# Shaping a nanobody against a STAS domain

The surface this nanobody covers, on a STAS domain-containing protein from Plantactinospora, is built from helices and their adjoining loops. It mixes hydrophobic side chains with serines, a threonine and arginines.

Target sequence: MVMTAGPLRVDVVERDRPSVTLRLAGDLAFDTSAQLLRAAERLLAEGYCRLRIDLAALRLCDSSGLSALIEVHHAARDAGGWMRPVGPSRPLLGLFARTGLDRVFLLDGTPVGDRATG

Starting nanobody: QVQLVESGGGLVQAGGSLRLSCAASGSISNIYASGWYRQAPGKQRELVATILSAGGIIYADSVKGRFTISRDNAKNTVYLQMNSLKPEDTAVYYCRHDAGSPYDGVAYWGQGTQVTVSS

The two are predicted to dock like this:
């Protein structure tokens, strides 16, 4: 069980306008969620409205992390695009299912094969 | 053993409004998500709305703009304001709290309250 959140790394690993892939590593939580939001906001302002969020190296996601993913989802849709999580762990898929986010994030069997090379 | 109890359901004409409330019979610590689900006869239970403890809110597309989820953190009470009701909204509505650690948590469900929208 995690006692405190560790750091988050957010890397842009592929750009192909209007698509971009962000890779998250570490903890997406209260202390770190702003890093994701700022990166997404900057990319949206640069014309990247199709955001793939690679979650394969994400260790922890709490309620603040989920809220940040929801905010990126809304911002991408408002810009005429979408946000798609890629490679979430089985525990994270369970968390999406318990909160109903799997019905919103289009995770029901489609996103795994849509992962960007990188 | 904590039980969730929904209230506010009933029969309403199309276009009307109802406000659902969900109260717990005891204390629930560390709620990280709360939500409303519904199940119409012959259909699978479906998400209506979720509100996260950090403030994130999501709605099913079929209710967006008509329904509003909210909560009172002090009382661990979650609400659903339902406006512009349609016959298609007829279902048993269930509240749910998810508590504890997000990866190692416990779900609490209500017994459900009937909402019937007549044309």
């Amino acid at each position: 069980m995690v006692m405190t959140a560790g750091p988050l790394r957010v890397d842009v690993v592929e750009r192909d306008r209007p698509s971009v892939t962000l890779r998250l590593a570490g903890d997406l939580a209260f202390d770190t969620s702003a890093q994701l939001l700022r990166a997404a906001e900057r990319l949206l302002a640069e014309g990247y409205c199709r955001l793939r969020i690679d979650l394969a190296a994400l260790r922890l996601c709490d309620s603040s992390g989920l809220s940040a993913l929801i905010e990126v989802h809304h911002a991408a849709r408002d810009a005429g695009g979408w946000m798609r999580p890629v490679g979430p762990s089985r525990p994270l898929l369970g968390l999406f299912a318990r909160t109903g986010l799997d019905r919103v994030f289009l995770l029901d069997g489609t996103p795994v094969g849509d992962r960007a090379t990188g | 053993q904590v039980q969730l109890v929904e209230s506010g359901g009933g029969l309403v004409q199309a276009g009307g409004s109802l406000r659902l409330s969900c109260a717990a019979s005891g204390s629930i610590s560390n709620i990280y998500a709360s939500g409303w689900y519904r199940q119409a006869p012959g259909k699978q239970r479906e998400l209506v709305a979720t509100i996260l403890s950090a403030g994130g809110i999501i709605y099913a597309d079929s209710v967006k703009g008509r329904f509003t989820i909210s909560r009172d953190n002090a009382k661990n009470t979650v609400y659903l304001q339902m406006n512009s009701l349609k016959p298609e909204d007829t279902a048993v509505y269930y509240c749910r709290h998810d508590a504890g650690s997000p990866y190692d948590g416990v779900a609490y469900w209500g017994q459900g309250t009937q909402v019937t929208v007549s044309s």

Every structure and binding outcome here is computed rather than measured. Numbering runs sequentially along each chain, not by an antibody scheme.

Of the nanobody's three binding loops, CDR1 initially reaches target Ser63, Leu95 and Arg98, CDR2 lies along the target helix from Ser63 to Ile70, and CDR3 covers target Pro91 and Leu95. Each round makes substitutions in the baseline, the best nanobody so far.

## Round 1: Tyr32 to Thr, Leu52 to Gly

Calculations indicate that Tyr32 to Thr with Leu52 to Gly strongly disfavors complex formation. No reliable pose emerges. Tyr32 in CDR1 normally packs against target Leu95, and Leu52 in CDR2 against target Leu66 and Ile70, so shrinking both probably removes useful hydrophobic surface.

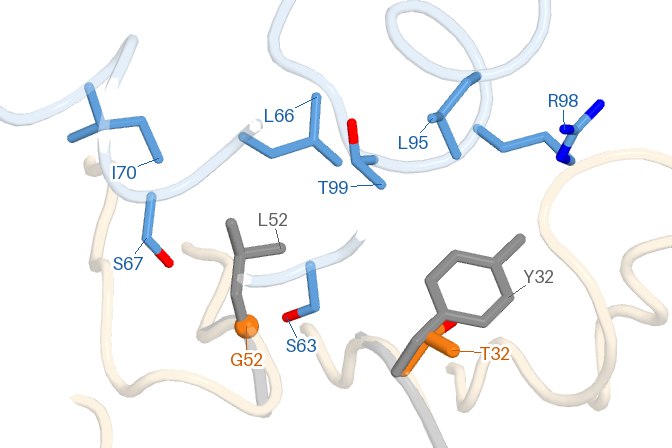
Tyr32 to Thr and Leu52 to Gly on the earlier pose, with old side chains gray, new ones orange and target residues, including Ile70 and Leu95, blue. Each close-up shows one of several predicted models, with close polar atoms joined by dashes; the discussion ignores those that don't recur across predictions.

## Round 2: Ile58 to Val, Val106 to Pro

With Ile58 to Val and Val106 to Pro, the predicted interaction is strengthened. In CDR2, Val58 keeps target Leu101 and Val104 and adds Ile70. In CDR3, Pro106 brushes target Arg98, which gains a salt bridge to binder Asp98. Proline may steady the loop, though either substitution could be responsible. Both enter the baseline.

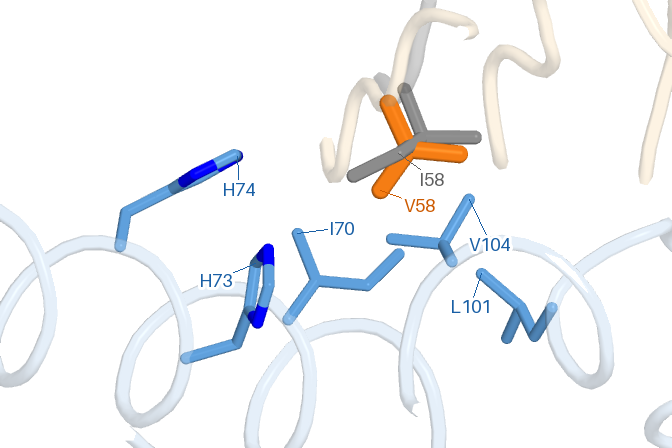
Ile58 to Val beside target Ile70, Leu101 and Val104.

## Round 3: Ala54 to Ser, Tyr103 to Asp

The bottom line on Ala54 to Ser with Tyr103 to Asp is much poorer predicted binding. Ser54 adds hydrogen bonds to target Ser63 and Ser67, but Asp103 loses tyrosine's packing against target Pro91, Leu92 and Leu95. A short, charged side chain probably suits that oily patch badly.

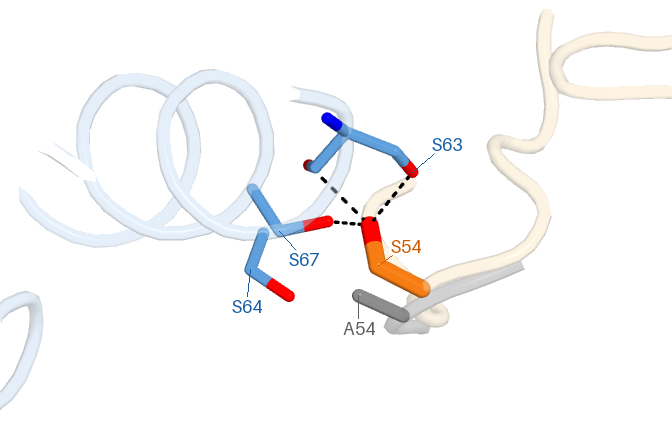
Ala54 to Ser beside target Ser63, Ser64 and Ser67.

## Round 4: Tyr32 to Val, Gly56 to Asp

With Tyr32 to Val and Gly56 to Asp, the binder's modelled hold is far weaker. The complex cannot be placed with confidence. The baseline's Gly56 backbone hydrogen-bonds to target Ser67, an approach that aspartate may obstruct.

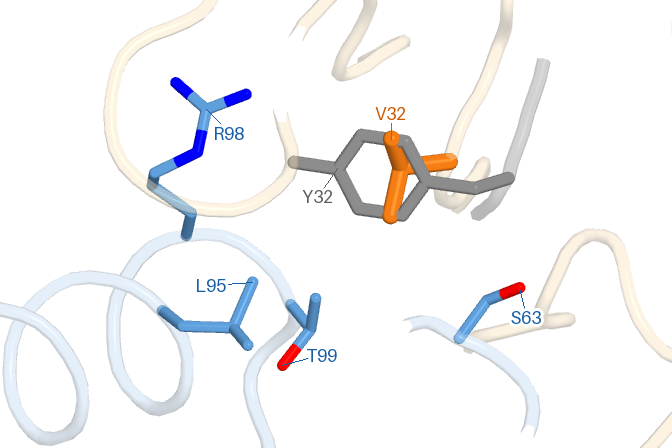
Tyr32 to Val near target Ser63, Leu95 and Arg98.

## Round 5: Val58 to Phe, Pro102 to Thr

Next come Val58 to Phe and Pro102 to Thr, which greatly diminish predicted binding. Without a dependable pose, explanations are tentative: phenylalanine may crowd target Ile70 and Val104, while threonine may loosen CDR3 beside target Leu95.

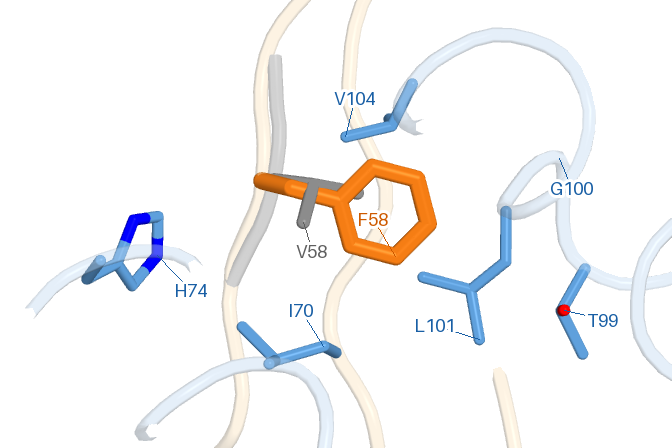
Val58 to Phe near target Ile70, Leu101 and Val104.

## Round 6: Tyr32 to Phe, Asp98 to Ser

Calculations indicate that Tyr32 to Phe with Asp98 to Ser is roughly neutral. Phe32 loses tyrosine's hydrogen bonds but still covers target Leu95. Ser98 trades the salt bridge with target Arg98 for a hydrogen bond to its backbone, perhaps compensating. Neither substitution is kept.

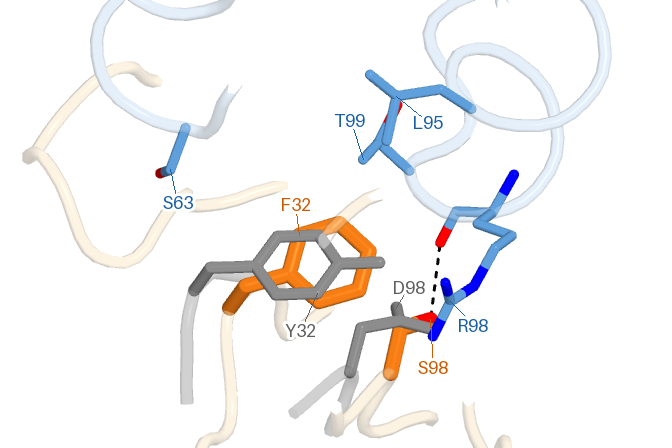
Tyr32 to Phe and Asp98 to Ser beside target Leu95 and Arg98.

## Round 7: Val58 to Phe, Tyr103 to Asp

With Val58 to Phe and Tyr103 to Asp, the computed interaction is greatly weakened. The nanobody docks differently, with Asp103 leaving the target's Pro91 patch to pair with target Arg84. That salt bridge apparently cannot replace the original fit.

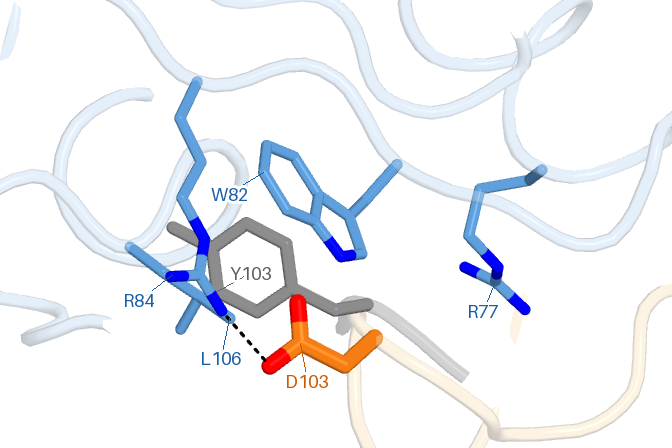
Tyr103 to Asp near target Arg84 and Leu106, with the old binder laid onto the new pose.

## Round 8: Gly56 to Ser, Val58 to Gln

For Gly56 to Ser with Val58 to Gln, the verdict is far poorer predicted binding. No convincing pose appears. Serine may crowd target Ser67, and glutamine would bring a polar amide to the target's hydrophobic Ile70, Leu101 and Val104.

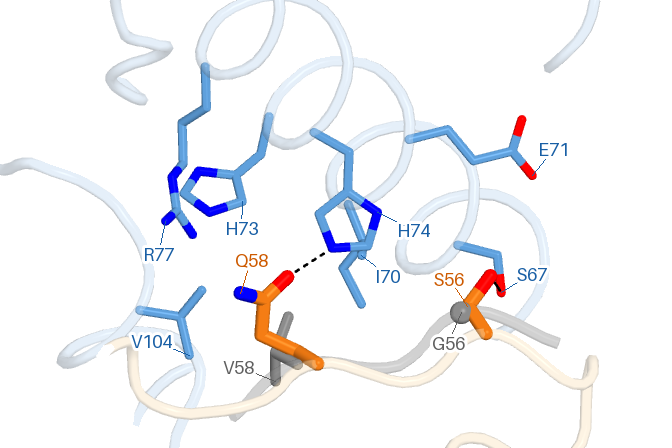
Gly56 to Ser and Val58 to Gln near target Ser67, Ile70 and Val104.

## Round 9: Pro102 to Ala, Tyr103 to Gln

With Pro102 to Ala and Tyr103 to Gln, the expected hold is much weaker. Ala102 still meets target Leu95, but Gln103 gives up the ring's packing and the hydrogen bond to target Cys61. As in round 3, uncovering the hydrophobic patch is a likely cost.

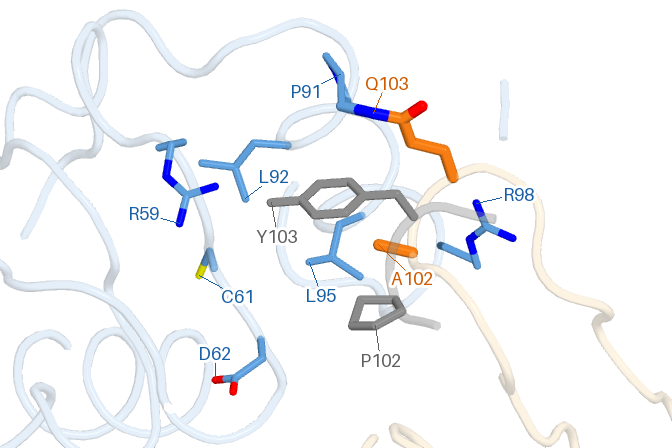
Pro102 to Ala and Tyr103 to Gln near target Cys61, Pro91 and Leu95.

## Round 10: Ile57 to Thr, Val58 to Ile

Here the substitutions are Ile57 to Thr and Val58 to Ile, and predicted binding is diminished. Thr57 preserves a backbone hydrogen bond to target His74, and Ile58 touches the same residues as valine. These contacts leave the decline unexplained.

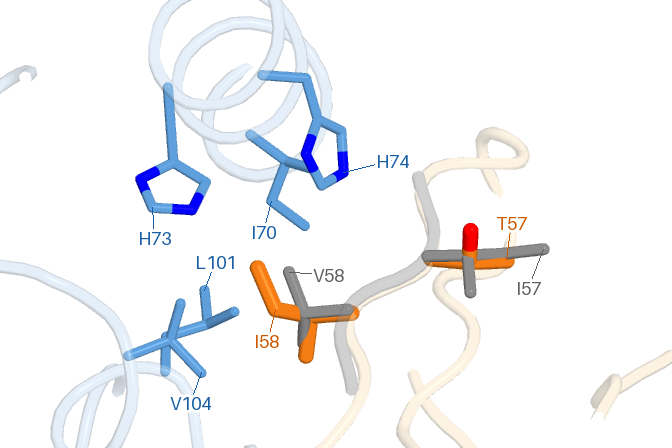
Ile57 to Thr and Val58 to Ile beside target Ile70, His74 and Val104.

## Round 11: Gly55 to Asn, Ala107 to Val

Calculations indicate that Gly55 to Asn with Ala107 to Val disfavors complex formation. Before and after, these positions only graze target Ser67 and Arg98, respectively. The contacts offer no clear cause, though altered loop flexibility is possible.

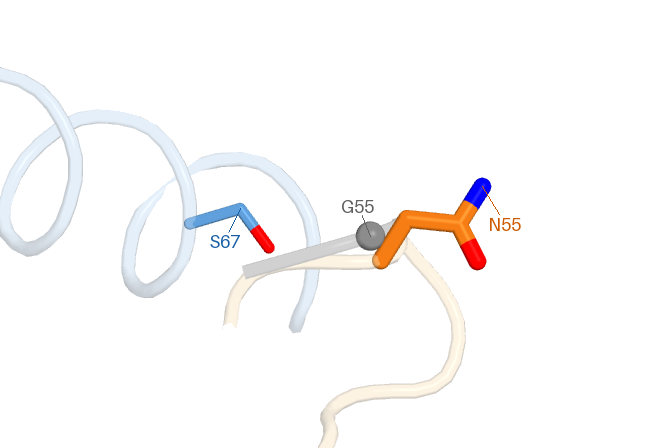
Gly55 to Asn beside target Ser67.

## Round 12: Gly56 to Ala, Ile57 to Thr

With Gly56 to Ala and Ile57 to Thr, the modelled interaction is weakened. Thr57 still bonds to target His74. Ala56 replaces the hydrogen bond to target Ser67 with packing, while binder Ala54 loses target Ser63 and Ser64. Even a methyl group may push CDR2 off the helix.

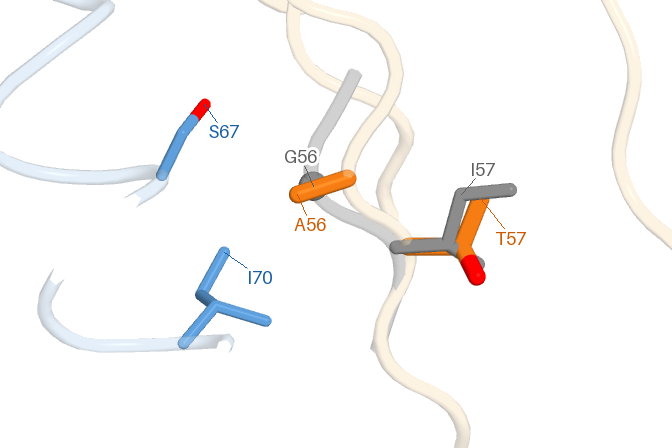
Gly56 to Ala and Ile57 to Thr beside target Ser67 and Ile70.

## Round 13: Ala33 to Gln, Arg96 to Asp

The bottom line on Ala33 to Gln with Arg96 to Asp is much poorer computed binding. The pose is uncertain. Glutamine may not fit where alanine meets target Thr99, and aspartate cannot donate arginine's hydrogen bond to the backbone of target Arg98.

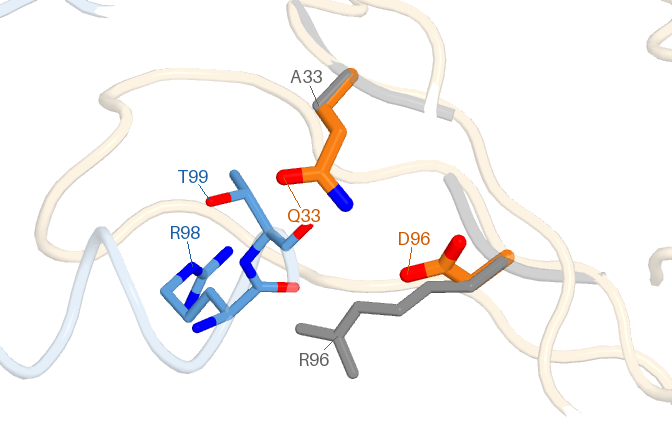
Ala33 to Gln and Arg96 to Asp on the earlier pose, near target Arg98 and Thr99.

## Round 14: Leu52 to Tyr, Arg96 to Tyr

With Leu52 to Tyr and Arg96 to Tyr, the predicted hold is far weaker. No trustworthy pose results. The rings may be too bulky for leucine's place against target Leu66 and Ile70, or arginine's beside target Arg98.

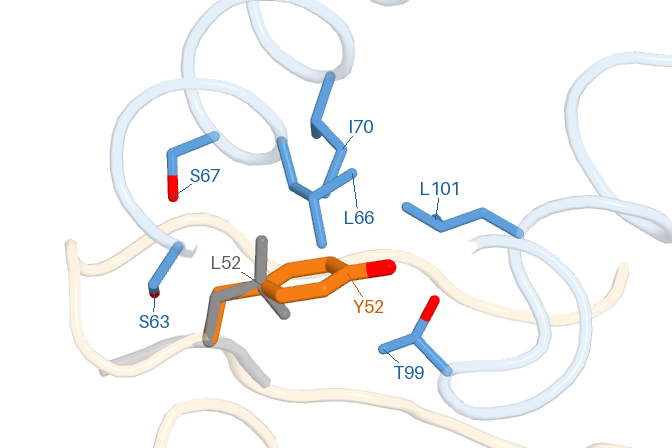
Leu52 to Tyr on the earlier pose, near target Leu66, Ser67 and Ile70.

## Round 15: Ser53 to Thr, Gly56 to Leu

This round examines Ser53 to Thr with Gly56 to Leu, and predicted binding falls sharply. The pose shifts: Thr53 loses serine's hydrogen bonds to target Ser63, and Leu56 meets target Ile70 instead of bonding to Ser67. Added bulk again seems to displace CDR2.

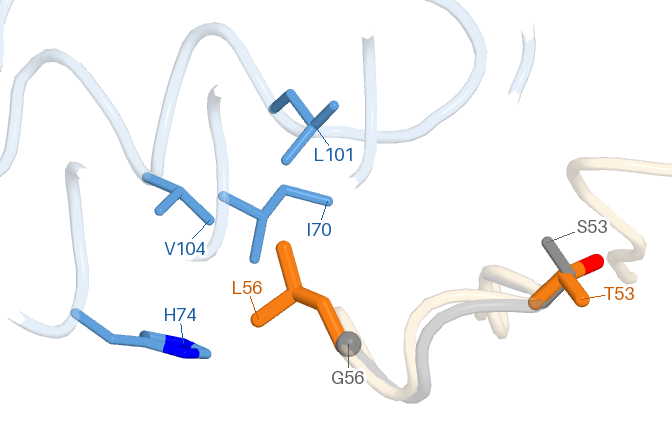
Ser53 to Thr and Gly56 to Leu with target Ile70 and His74, the old binder laid onto the new pose.

## Round 16: Val58 to Ala, Arg96 to Lys

Calculations indicate that Val58 to Ala with Arg96 to Lys favors complex formation. Ala58 loses target Leu101 but keeps Ile70 and Val104. Lys96 retains the hydrogen bond to target Arg98's backbone without bringing like charges so close, which may ease repulsion. Both join the baseline.

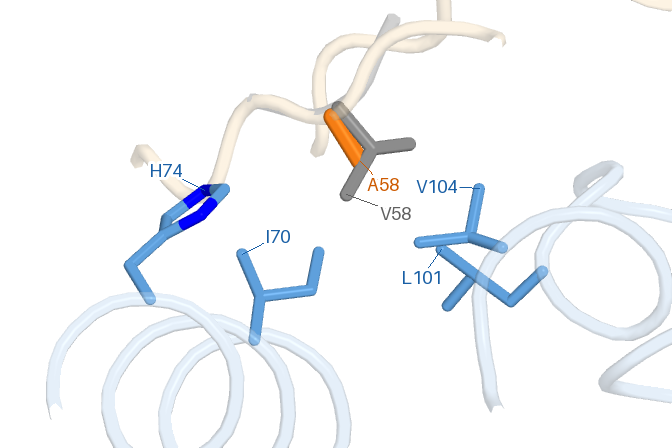
Val58 to Ala beside target Ile70, Leu101 and Val104.

## Round 17: Pro102 to Met, Pro106 to Trp

With Pro102 to Met and Pro106 to Trp, the predicted interaction is strengthened. Where Pro102 rests only on target Leu95, flexible Met102 also reaches target Arg59, Leu60, Cys61, Pro91 and Leu92. Binder Tyr32 forms new hydrogen bonds to target Cys61 and Asp62. Trp106 makes no lasting contact, so methionine seems the likelier contributor. Both are carried forward.

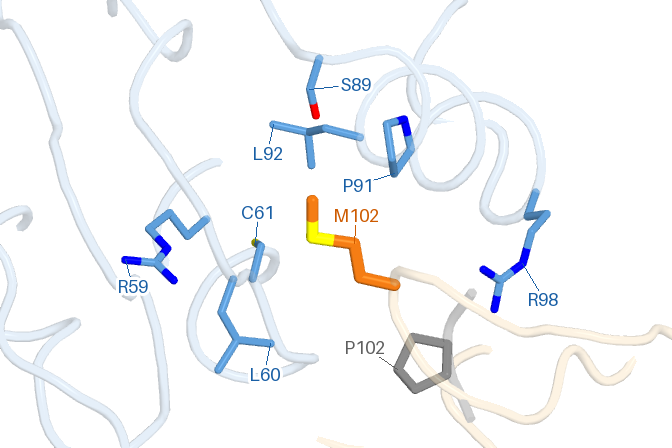
Pro102 to Met near target Leu60, Pro91 and Leu92.

## Round 18: Ser34 to Met, Met102 to Pro

For Ser34 to Met with Met102 to Pro, the verdict is poorer predicted binding. Position 34 in CDR1 has no stable target contact either way, while Pro102 packs only against target Asp62 and Leu95. This supports a role for Met102's reach, although Met34 could act indirectly.

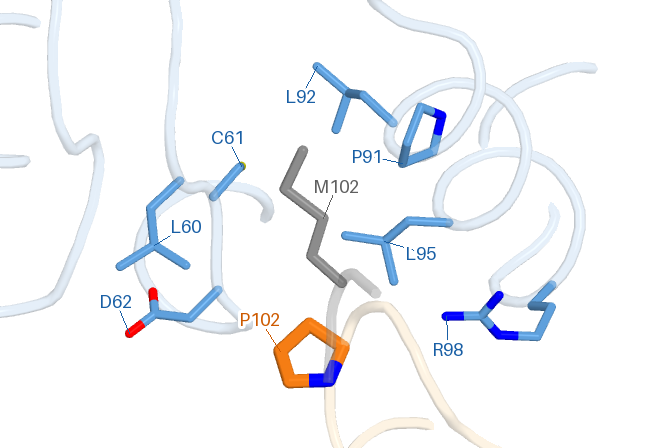
Met102 to Pro near target Asp62, Pro91 and Leu95.

## Round 19: Tyr32 to Leu, Asp98 to Ser

With Tyr32 to Leu and Asp98 to Ser, the modelled hold is essentially unchanged. Leu32 merely skims the surface that tyrosine covers, and Ser98 again swaps the salt bridge for a hydrogen bond. New contacts from framework Arg45 and Leu47 to target Arg103 may offset the losses. The baseline stays.

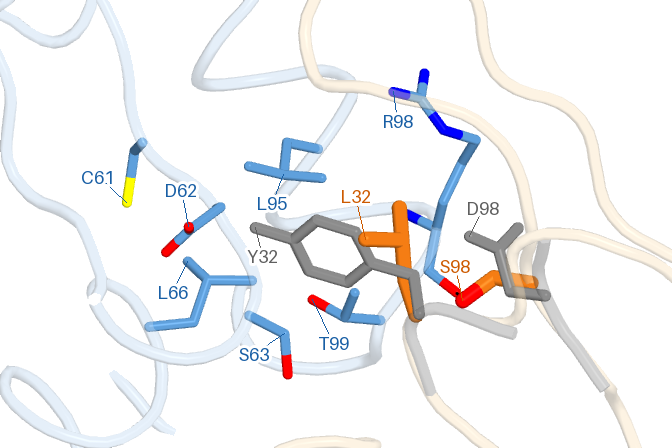
Tyr32 to Leu and Asp98 to Ser near target Ser63, Leu95 and Arg98.

## The final design

The best design comes from round 17 and is predicted to bind far better than the starting nanobody. Its net substitutions are Ile58 to Ala, Arg96 to Lys, Pro102 to Met and Val106 to Trp.

Final sequence: QVQLVESGGGLVQAGGSLRLSCAASGSISNIYASGWYRQAPGKQRELVATILSAGGIAYADSVKGRFTISRDNAKNTVYLQMNSLKPEDTAVYYCKHDAGSMYDGWAYWGQGTQVTVSS

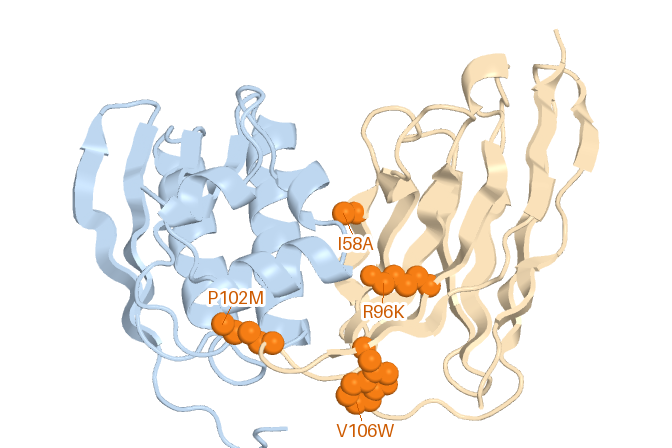
The final complex, with the target pale blue, the binder pale orange and side chains that differ from the start as orange spheres.

## What this target wants

Because substitutions come in pairs, preferences at single positions are inferences. Along the target helix from Ser63 to His74, the predictions favor a close-fitting CDR2: leucine at 52 for packing, serine at 53 for hydrogen bonding, glycine at 56 and a small hydrophobic residue at 58.

Around target Pro91, Leu92 and Leu95, they favor large side chains with ample nonpolar surface, as in binder Met102 and Tyr103. Beside target Arg98, they favor lysine at binder position 96 as a hydrogen bond donor to the backbone. Binder Tyr32 and Asp98 are more negotiable, since phenylalanine or leucine at 32 is tolerated alongside serine at 98.

The predictions argue against adding a side chain at binder position 56, bulky or polar residues at 58, aspartate or glutamine at 103, and large size changes at 52.